An aspartate on a helix of the target, a TIR domain-containing protein from an unclassified Nostoc, lay at the centre of a cluster of nanobody side chains. Beside it ran a nonpolar patch and a strand whose backbone was open to hydrogen bonding. All structures and outcomes described here were computed, and none came from an assay.

Target sequence: MTDPQRYEENNEKALKKLAWTIQASQCQFKLILARCNYASLYDTLIEKLHKICECDINVFHLKESEMDLYNIMREESNDEVQVLMILGLESLYNLPQFWTSANYMHKEFFNNFSFPLVLWINNDVYQQMMQLAPDLENWATTINFLSCLFPSS

Starting nanobody sequence: QVQLQESGGGLVQAGGSLRLSCTTSGFTSNTKAISWFRQAPGEEREFVGEIRYRKGTTRYADSVKGRFTISRDNAKNTFYLQMNSLKTEDTAVYYCARSLFLARYYYPDIWFDPWGQGTQVTVSS

Modelled complex:
Amino acid sequence: MTDPQRYEENNEKALKKLAWTIQASQCQFKLILARCNYASLYDTLIEKLHKICECDINVFHLKESEMDLYNIMREESNDEVQVLMILGLESLYNLPQFWTSANYMHKEFFNNFSFPLVLWINNDVYQQMMQLAPDLENWATTINFLSCLFPSS
Amino acid sequence: QVQLQESGGGLVQAGGSLRLSCTTSGFTSNTKAISWFRQAPGEEREFVGEIRYRKGTTRYADSVKGRFTISRDNAKNTFYLQMNSLKTEDTAVYYCARSLFLARYYYPDIWFDPWGQGTQVTVSS
């Protein structure tokens, strides 16, 4: 059984690392993977991040039919964006196409955007990324949040 | 510490207009936007629109775009929702809220602090 206080301590450290990474990545593209297995925690973690990050946070929740991350980045970009956070990958109808499309465009993110991109993902979404978007994943920094009870073995 | 109060609701005929006000109690540091929401009985609360606190740019839900306009009067610490070409589907309690984030397509309650108490708008046919 995992101590709830230990979860809070680890997640506070992860939030500080995420805030620092966002702030250190201003004016450049940086792909950040915020790994947390409980999507119900994303709202609370982002709310806590607001209190410690000295930046405007833009949040975009994917529609279930979305398949084109690059187009979202292009449409959401302007010179005022300091970080874009993407939610909802776990609910996409066609996650394989989402990853395949993003991987094809992997160099274009680095060439065409100048702010950090944070993807909030669970383990299943991440494992699919490793298989279908390895070039994109290679650019990423990963931050792990503790979000589940460990089963007995 | 920050408080929001809506006013200006009432009964109006379809095709008519109504202006809602959202008055703040003071300085709102860390505010990203003032957002308007509405909730009809038995339905979930839905986003109506927002005005960015620093830049003053506005954004609207597709269901109200072109009919509703958000503006501000800094001298009165007041934000307005001008509602034109009203439809019976616009009947709801309207809330203003201070937005902590610039969010799209997802609006959990805890990303807004505070919420106003709400004002009823009723559109009759």
């Amino acid at each position: 059984m995992t101590d709830p206080q230990r979860y809070e301590e680890n997640n506070e450290k992860a939030l500080k690392k995420l805030a620092w990474t966002i702030q250190a990545s201003q004016c450049q593209f940086k792909l950040i993977l915020a790994r947390c297995n409980y999507a119900s925690l994303y709202d609370t973690l982002i709310e806590k991040l607001h209190k410690i990050c000295e930046c405007d946070i833009n949040v975009f929740h994917l529609k279930e039919s979305e398949m084109d991350l690059y187009n979202i980045m292009r449409e959401e970009s302007n010179d005022e964006v300091q970080v874009l956070m993407i939610l909802g990958l776990e609910s996409l109808y066609n996650l394989p196409q989402f990853w395949t499309s993003a991987n094809y465009m992997h160099k274009e993110f680095f060439n065409n955007f100048s702010f950090p991109l944070v993807l909030w993902i669970n383990n299943d979404v991440y494992q699919q990324m490793m298989q279908l978007a390895p070039d994109l994943e290679n650019w990423a920094t990963t931050i792990n949040f503790l979000s589940c009870l460990f089963p007995s073995s | 510490q920050v408080q929001l109060q809506e006013s200006g609701g009432g009964l109006v005929q379809a095709g008519g207009s109504l202006r809602l006000s959202c008055t703040t109690s003071g300085f709102t540091s860390n505010t990203k936007a003032i957002s308007w929401f509405r909730q009809a009985p038995g339905e979930e609360r839905e986003f109506v629109g927002e005005i960015r606190y620093r830049k003053g740019t506005t954004r609207y839900a597709d269901s109200v775009k072109g009919r509703f306009t958000i503006s501000r009067d800094n001298a009165k610490n007041t934000f307005y929702l001008q509602m034109n070409s009203l439809k019976t589907e616009d009947t709801a309690v309207y809330y203003c809220a201070r937005s902590l984030f610039l969010a799209r397509y997802y609006y959990p309650d805890i990303w807004f602090d505070p919420w106003g108490q709400g004002t009823q708008v009723t559109v009759s046919s």

Residues are numbered sequentially along each chain, not by an antibody scheme. The aspartate, target Asp43, met Tyr106, Pro108, Ile110 and Trp111 of the binder's third variable loop, CDR3. The same loop paired with the target strand from Ile57 to His61, while CDR1 and CDR2 set basic side chains against target Asp56 and Glu80. Each step made one mutation in the baseline, the best design up to that point.

## Step 1: Lysine in place of Trp111

Judged against the baseline, the lysine variant's predicted hold on the target was far looser. The binder's tryptophan had rested against target Asp43, Ile46, Val59 and Leu87 and hydrogen-bonded to the Asp43 backbone. With lysine, the binder could not be placed reliably. A flexible, charged chain was probably a poor substitute for a broad ring on this largely nonpolar surface, and Trp111 stayed.

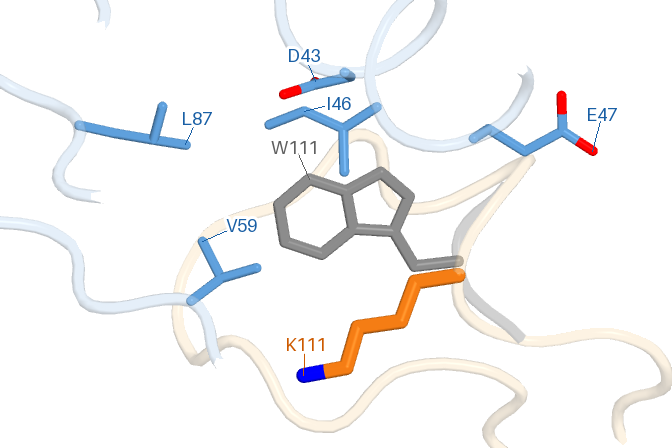
Lysine (orange) in place of binder Trp111 (gray), laid onto the baseline pose, with target Asp43, Ile46, Glu47, Val59 and Leu87 in blue. Each close-up shows one of several predicted models, with close polar atoms joined by dashes; the text counts only contacts that most of the models share.

## Step 2: Alanine in place of Pro108

When alanine was introduced, the modelled complex was much weaker. The binder's proline had touched only target Asp43, yet the variant had no well-defined binding arrangement. Proline restricts the backbone, so it may have held CDR3 in the shape its neighbours needed. It was retained.

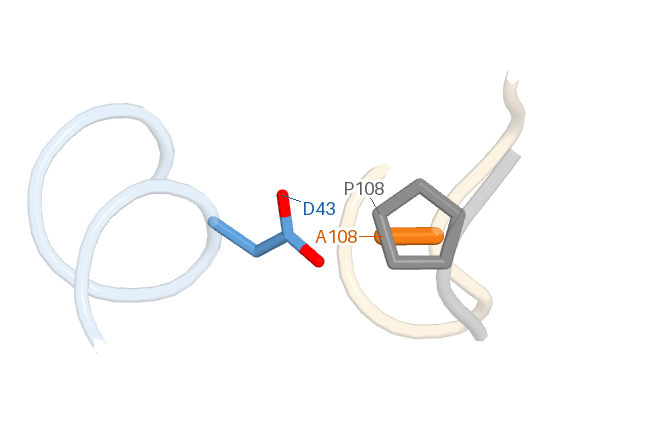
Alanine in place of binder Pro108, with target Asp43.

## Step 3: Threonine in place of Phe101

Threonine was expected to weaken binding greatly. The binder's phenylalanine had lain between helix and strand, against target Ile46, Glu47, His50 and Ile57. The variant gave no dependable structure of the complex and was dropped. Short and partly polar, threonine plausibly offered too little nonpolar surface.

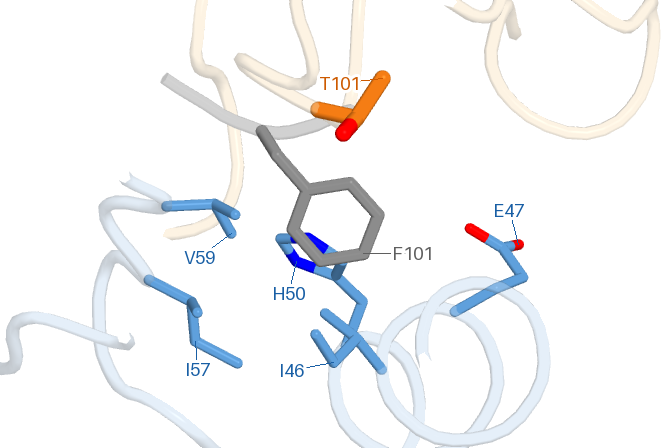
Threonine in place of binder Phe101, with target Ile46, Glu47, His50, Ile57 and Val59.

## Step 4: Tryptophan in place of Phe101

When tryptophan was put into the binder, predicted affinity fell sharply. The phenylalanine's contacts with helix and strand gave way to an uncertain placement, and the baseline stood. Aromatic character was evidently not enough, perhaps because the double ring was too large for the space.

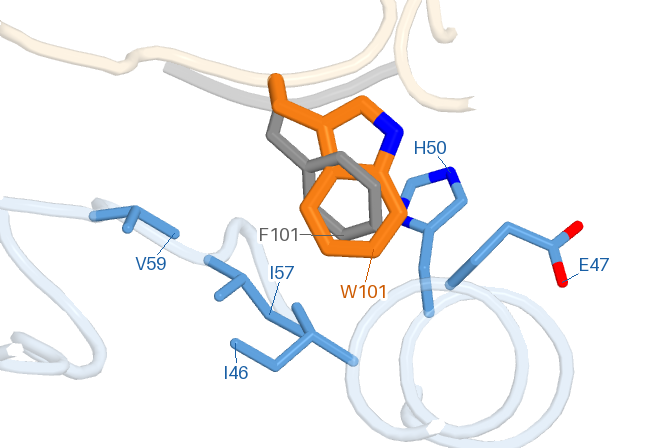
Tryptophan in place of binder Phe101, with target Ile46, Glu47, His50, Ile57 and Val59.

## Step 5: Aspartate in place of Phe101

Following this mutation, the target was predicted to be bound far worse than by the baseline. No trustworthy pose emerged. In the old arrangement, aspartate would have brought a negative charge beside target Ile46 and Ile57 and near the like charge of Glu47, a likely penalty on both grounds. It was not kept.

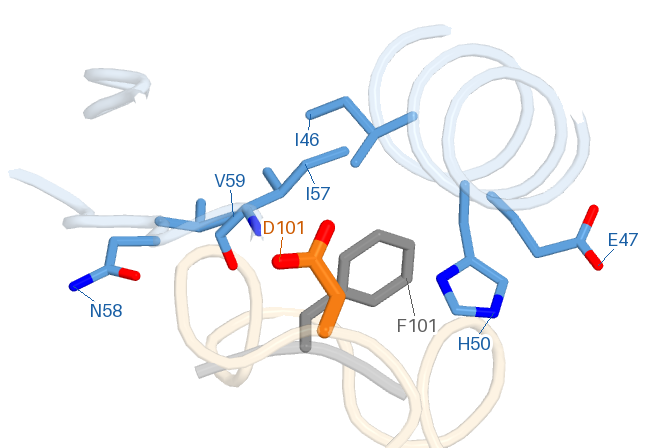
Aspartate in place of binder Phe101, laid onto the baseline pose, with target Ile46, Glu47, His50, Ile57, Asn58 and Val59.

## Step 6: Glycine in place of Arg104

Compared with the baseline, the glycine variant had a much looser computed hold. The binder's arginine had made backbone hydrogen bonds with target Val59 and His61, leaned on Phe60 and formed a salt bridge with Glu76. The variant could not be positioned with confidence. Glycine has no side chain for those contacts, and its flexibility may also have unsettled the backbone pairing. Arg104 remained.

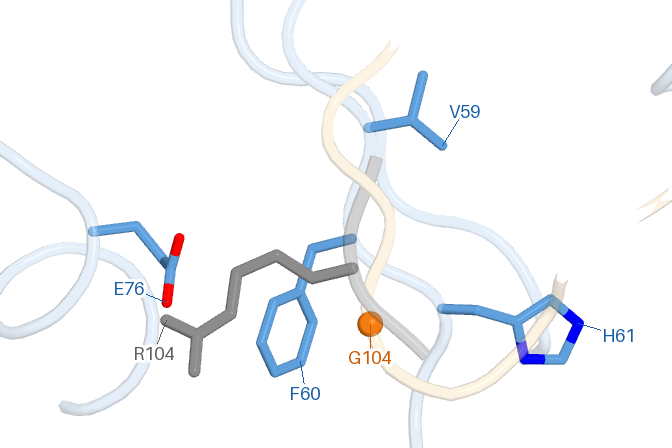
Glycine in place of binder Arg104, with target Val59, Phe60, His61 and Glu76.

## Step 7: Asparagine in place of Tyr106

With asparagine introduced, the predicted complex was far weaker. The binder's tyrosine had hydrogen-bonded to target Asp43 and packed against Asp43, His61 and Leu87. Asparagine kept only the His61 contact. Although able to donate a hydrogen bond, it was apparently too short to span strand and helix, and it was set aside.

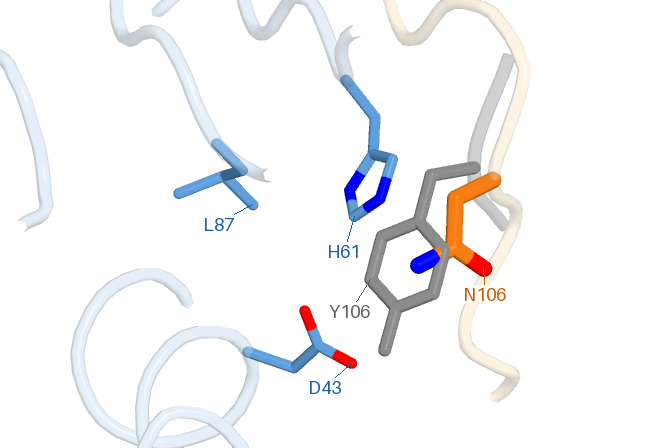
Asparagine in place of binder Tyr106, with target Asp43, His61 and Leu87.

## Step 8: Tyrosine in place of Leu102

Tyrosine was expected to improve binding, and this variant became the baseline. Both binder residues made backbone hydrogen bonds with target Ile57 and Val59 and lay against Asn58, so the contacts did not explain the gain. A flat ring with a polar tip may simply have suited the surface around Asn58 better.

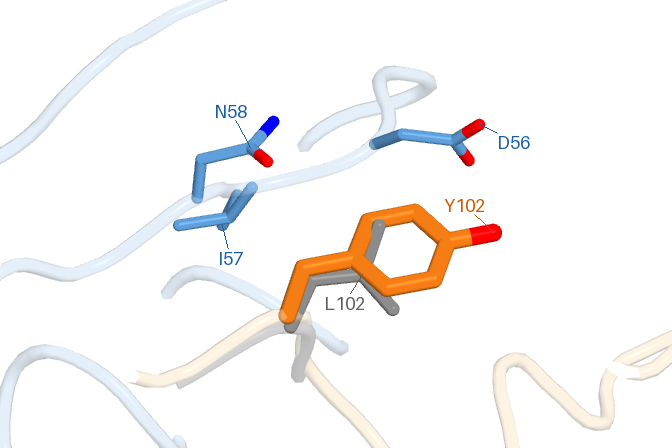
Tyrosine in place of binder Leu102, with target Asp56, Ile57 and Asn58.

## Step 9: Lysine in place of Tyr106

Putting lysine into the binder lowered its computed affinity. Lysine touched target His61, as binder Trp111 now also did, but the tyrosine's hydrogen bond to Asp43 and its packing against Asp43 and Leu87 were gone. No salt bridge with Asp43 replaced them, which suggested that the ring's fit mattered more than an opposite charge. Tyr106 was kept.

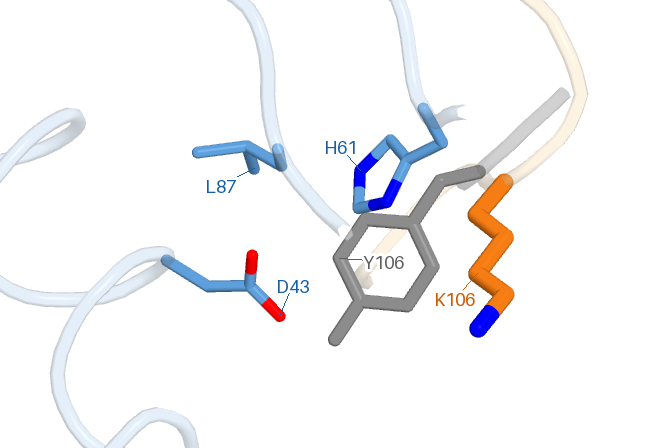
Lysine in place of binder Tyr106, with target Asp43, His61 and Leu87.

## Step 10: Serine in place of Lys55

After this CDR2 mutation, the target was predicted to be bound about as well as before. The binder's lysine had packed against target Glu80 and formed a salt bridge with it, whereas serine only grazed it. That ion pair seemed to contribute little, as is common where water competes for the charges. The baseline kept Lys55.

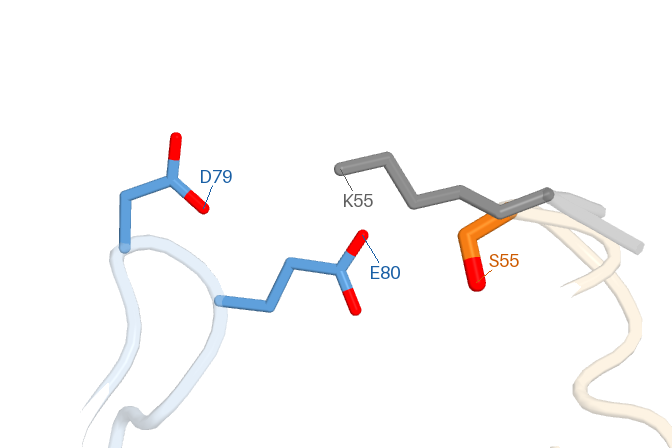
Serine in place of binder Lys55, with target Asp79 and Glu80.

## Step 11: Asparagine in place of Phe101

Set against the baseline, the asparagine variant's modelled hold was far looser. Where phenylalanine had met target Ile46, Glu47, His50 and Ile57, no contacts could now be assigned reliably. Since asparagine is neutral, a small polar group appeared unwelcome here even without a charge. The mutation was discarded.

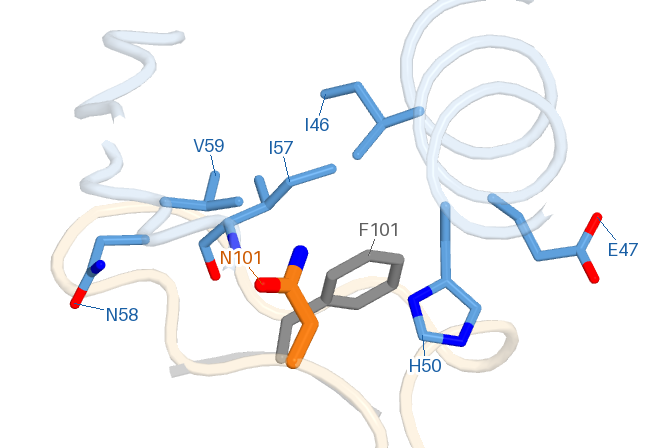
Asparagine in place of binder Phe101, laid onto the baseline pose, with target Ile46, Glu47, His50, Ile57, Asn58 and Val59.

## Step 12: Tyrosine in place of Arg104

When tyrosine was introduced here, the computed complex was weaker. It preserved the backbone hydrogen bonds with target Val59 and His61 and the contact with Phe60, but lost the arginine's packing and salt bridge with Glu76. That loss was the likely cost, and the binder retained Arg104.

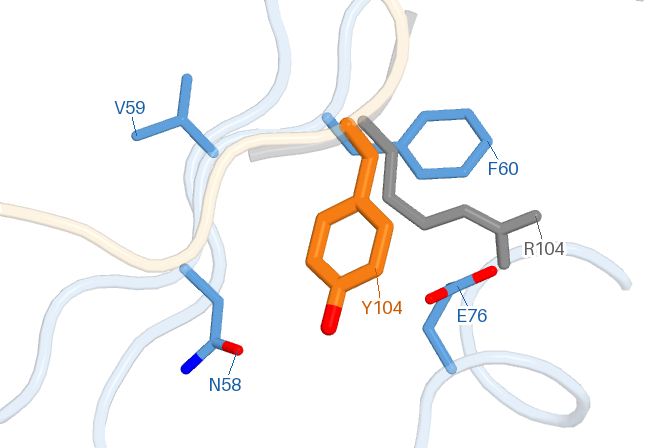
Tyrosine in place of binder Arg104, with target Asn58, Val59, Phe60 and Glu76.

## Step 13: Tyrosine in place of Phe101

This mutation was expected to weaken binding severely. It added only a hydroxyl to the ring that had sat among target Ile46, Glu47, His50 and Ile57, yet the binder's placement became doubtful. The site may have had neither room for the longer side chain nor a well-placed partner for its polar tip. The baseline was unchanged.

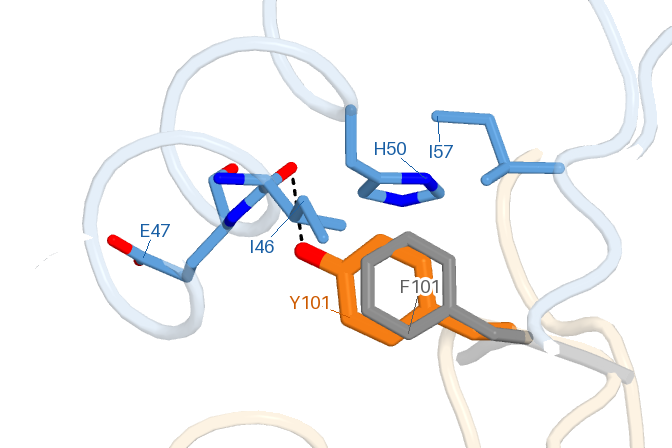
Tyrosine in place of binder Phe101, with target Ile46, Glu47, His50 and Ile57.

## Step 14: Aspartate in place of Asn30

When aspartate was put into the binder's CDR1, predicted affinity rose, and the mutation joined Tyr102 in the baseline. Neither residue made a persistent contact with the target, so the contacts left the gain unexplained. An effect on loop shape or longer-range electrostatics was possible.

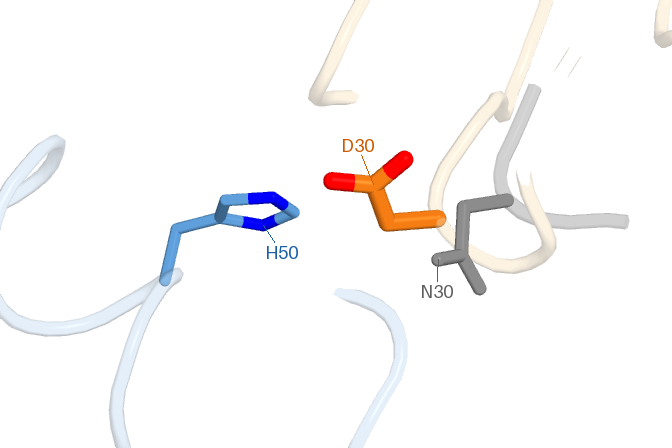
Aspartate in place of binder Asn30, with target His50.

## Step 15: Isoleucine in place of Arg104

Following this mutation, the target was predicted to be bound far less well, and Arg104 stayed. Like tyrosine, isoleucine kept the backbone bonds with target Val59 and His61 and the Phe60 contact while losing Glu76. The contacts did not show why its penalty was larger, though branching close to the backbone may have made it a poorer fit.

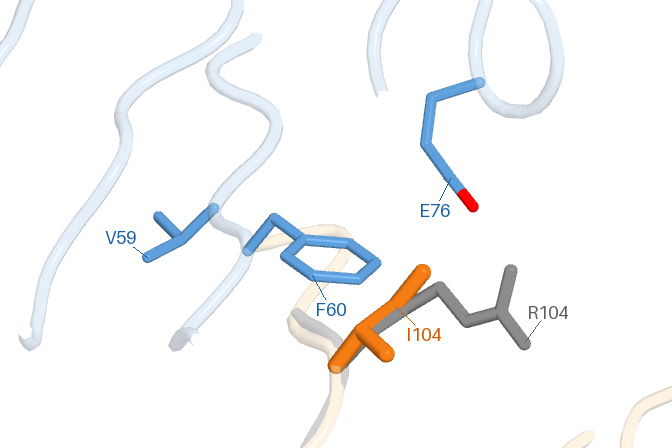
Isoleucine in place of binder Arg104, with target Val59, Phe60 and Glu76.

## Step 16: Leucine in place of Phe101

Judged against the baseline, the leucine variant's predicted hold was firmer, and it was carried forward. Leucine gave up the ring's contacts with target Ile46, Glu47 and His50, kept Ile57 and gained Val59. Binder Ile110 also lost touch with target Thr44. A compact, wholly nonpolar side chain may have settled more comfortably against the strand, with fit outweighing breadth of contact.

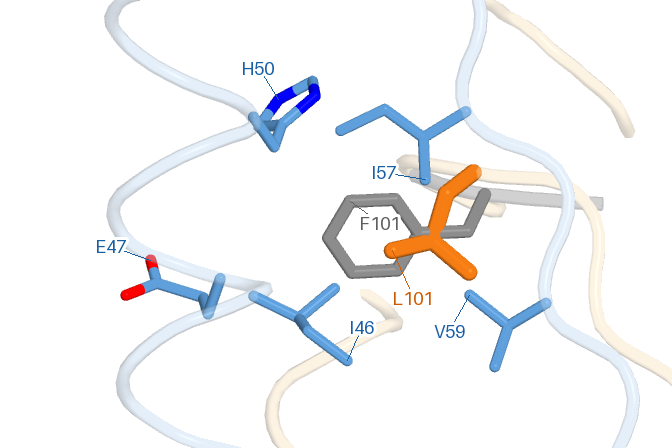
Leucine in place of binder Phe101, with target Ile46, Glu47, His50, Ile57 and Val59.

## The final design

The best design of the series carried aspartate in place of Asn30, leucine in place of Phe101 and tyrosine in place of Leu102. Its predicted binding was far better than that of the start, and its interface was modelled with confidence.

Final sequence: QVQLQESGGGLVQAGGSLRLSCTTSGFTSDTKAISWFRQAPGEEREFVGEIRYRKGTTRYADSVKGRFTISRDNAKNTFYLQMNSLKTEDTAVYYCARSLLYARYYYPDIWFDPWGQGTQVTVSS

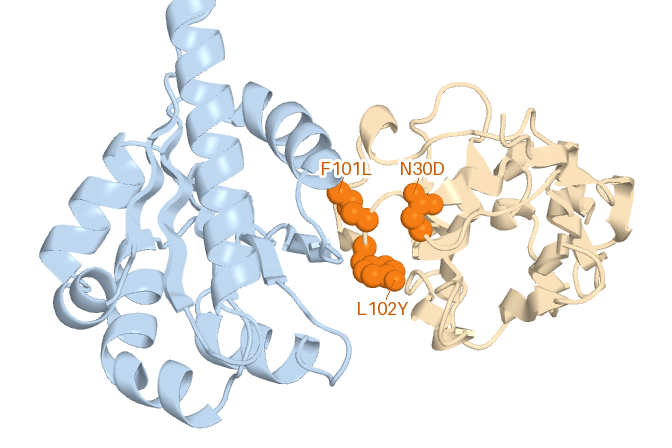
The final complex, with the target pale blue, the binder pale orange and the side chains that differ from the start as orange spheres.

## What the target wanted from a binder

The predictions favoured a CDR3 that paired with the target strand through the backbones of binder positions 102 and 104. Tyrosine was preferred to leucine at 102. At 104, arginine, which reached target Glu76, outranked glycine, tyrosine and isoleucine. Around target Asp43, they favoured a hydrogen-bonding tyrosine at binder position 106, proline at 108 and tryptophan at 111, where smaller or charged replacements fared worse.

Binder position 101 called for a nonpolar side chain of moderate size, with leucine ahead of phenylalanine. Small polar residues, a negative charge and larger rings were the choices to avoid. Outside CDR3, aspartate at 30 helped for no visible reason, while Lys55 could give up its salt bridge with little change in predicted binding.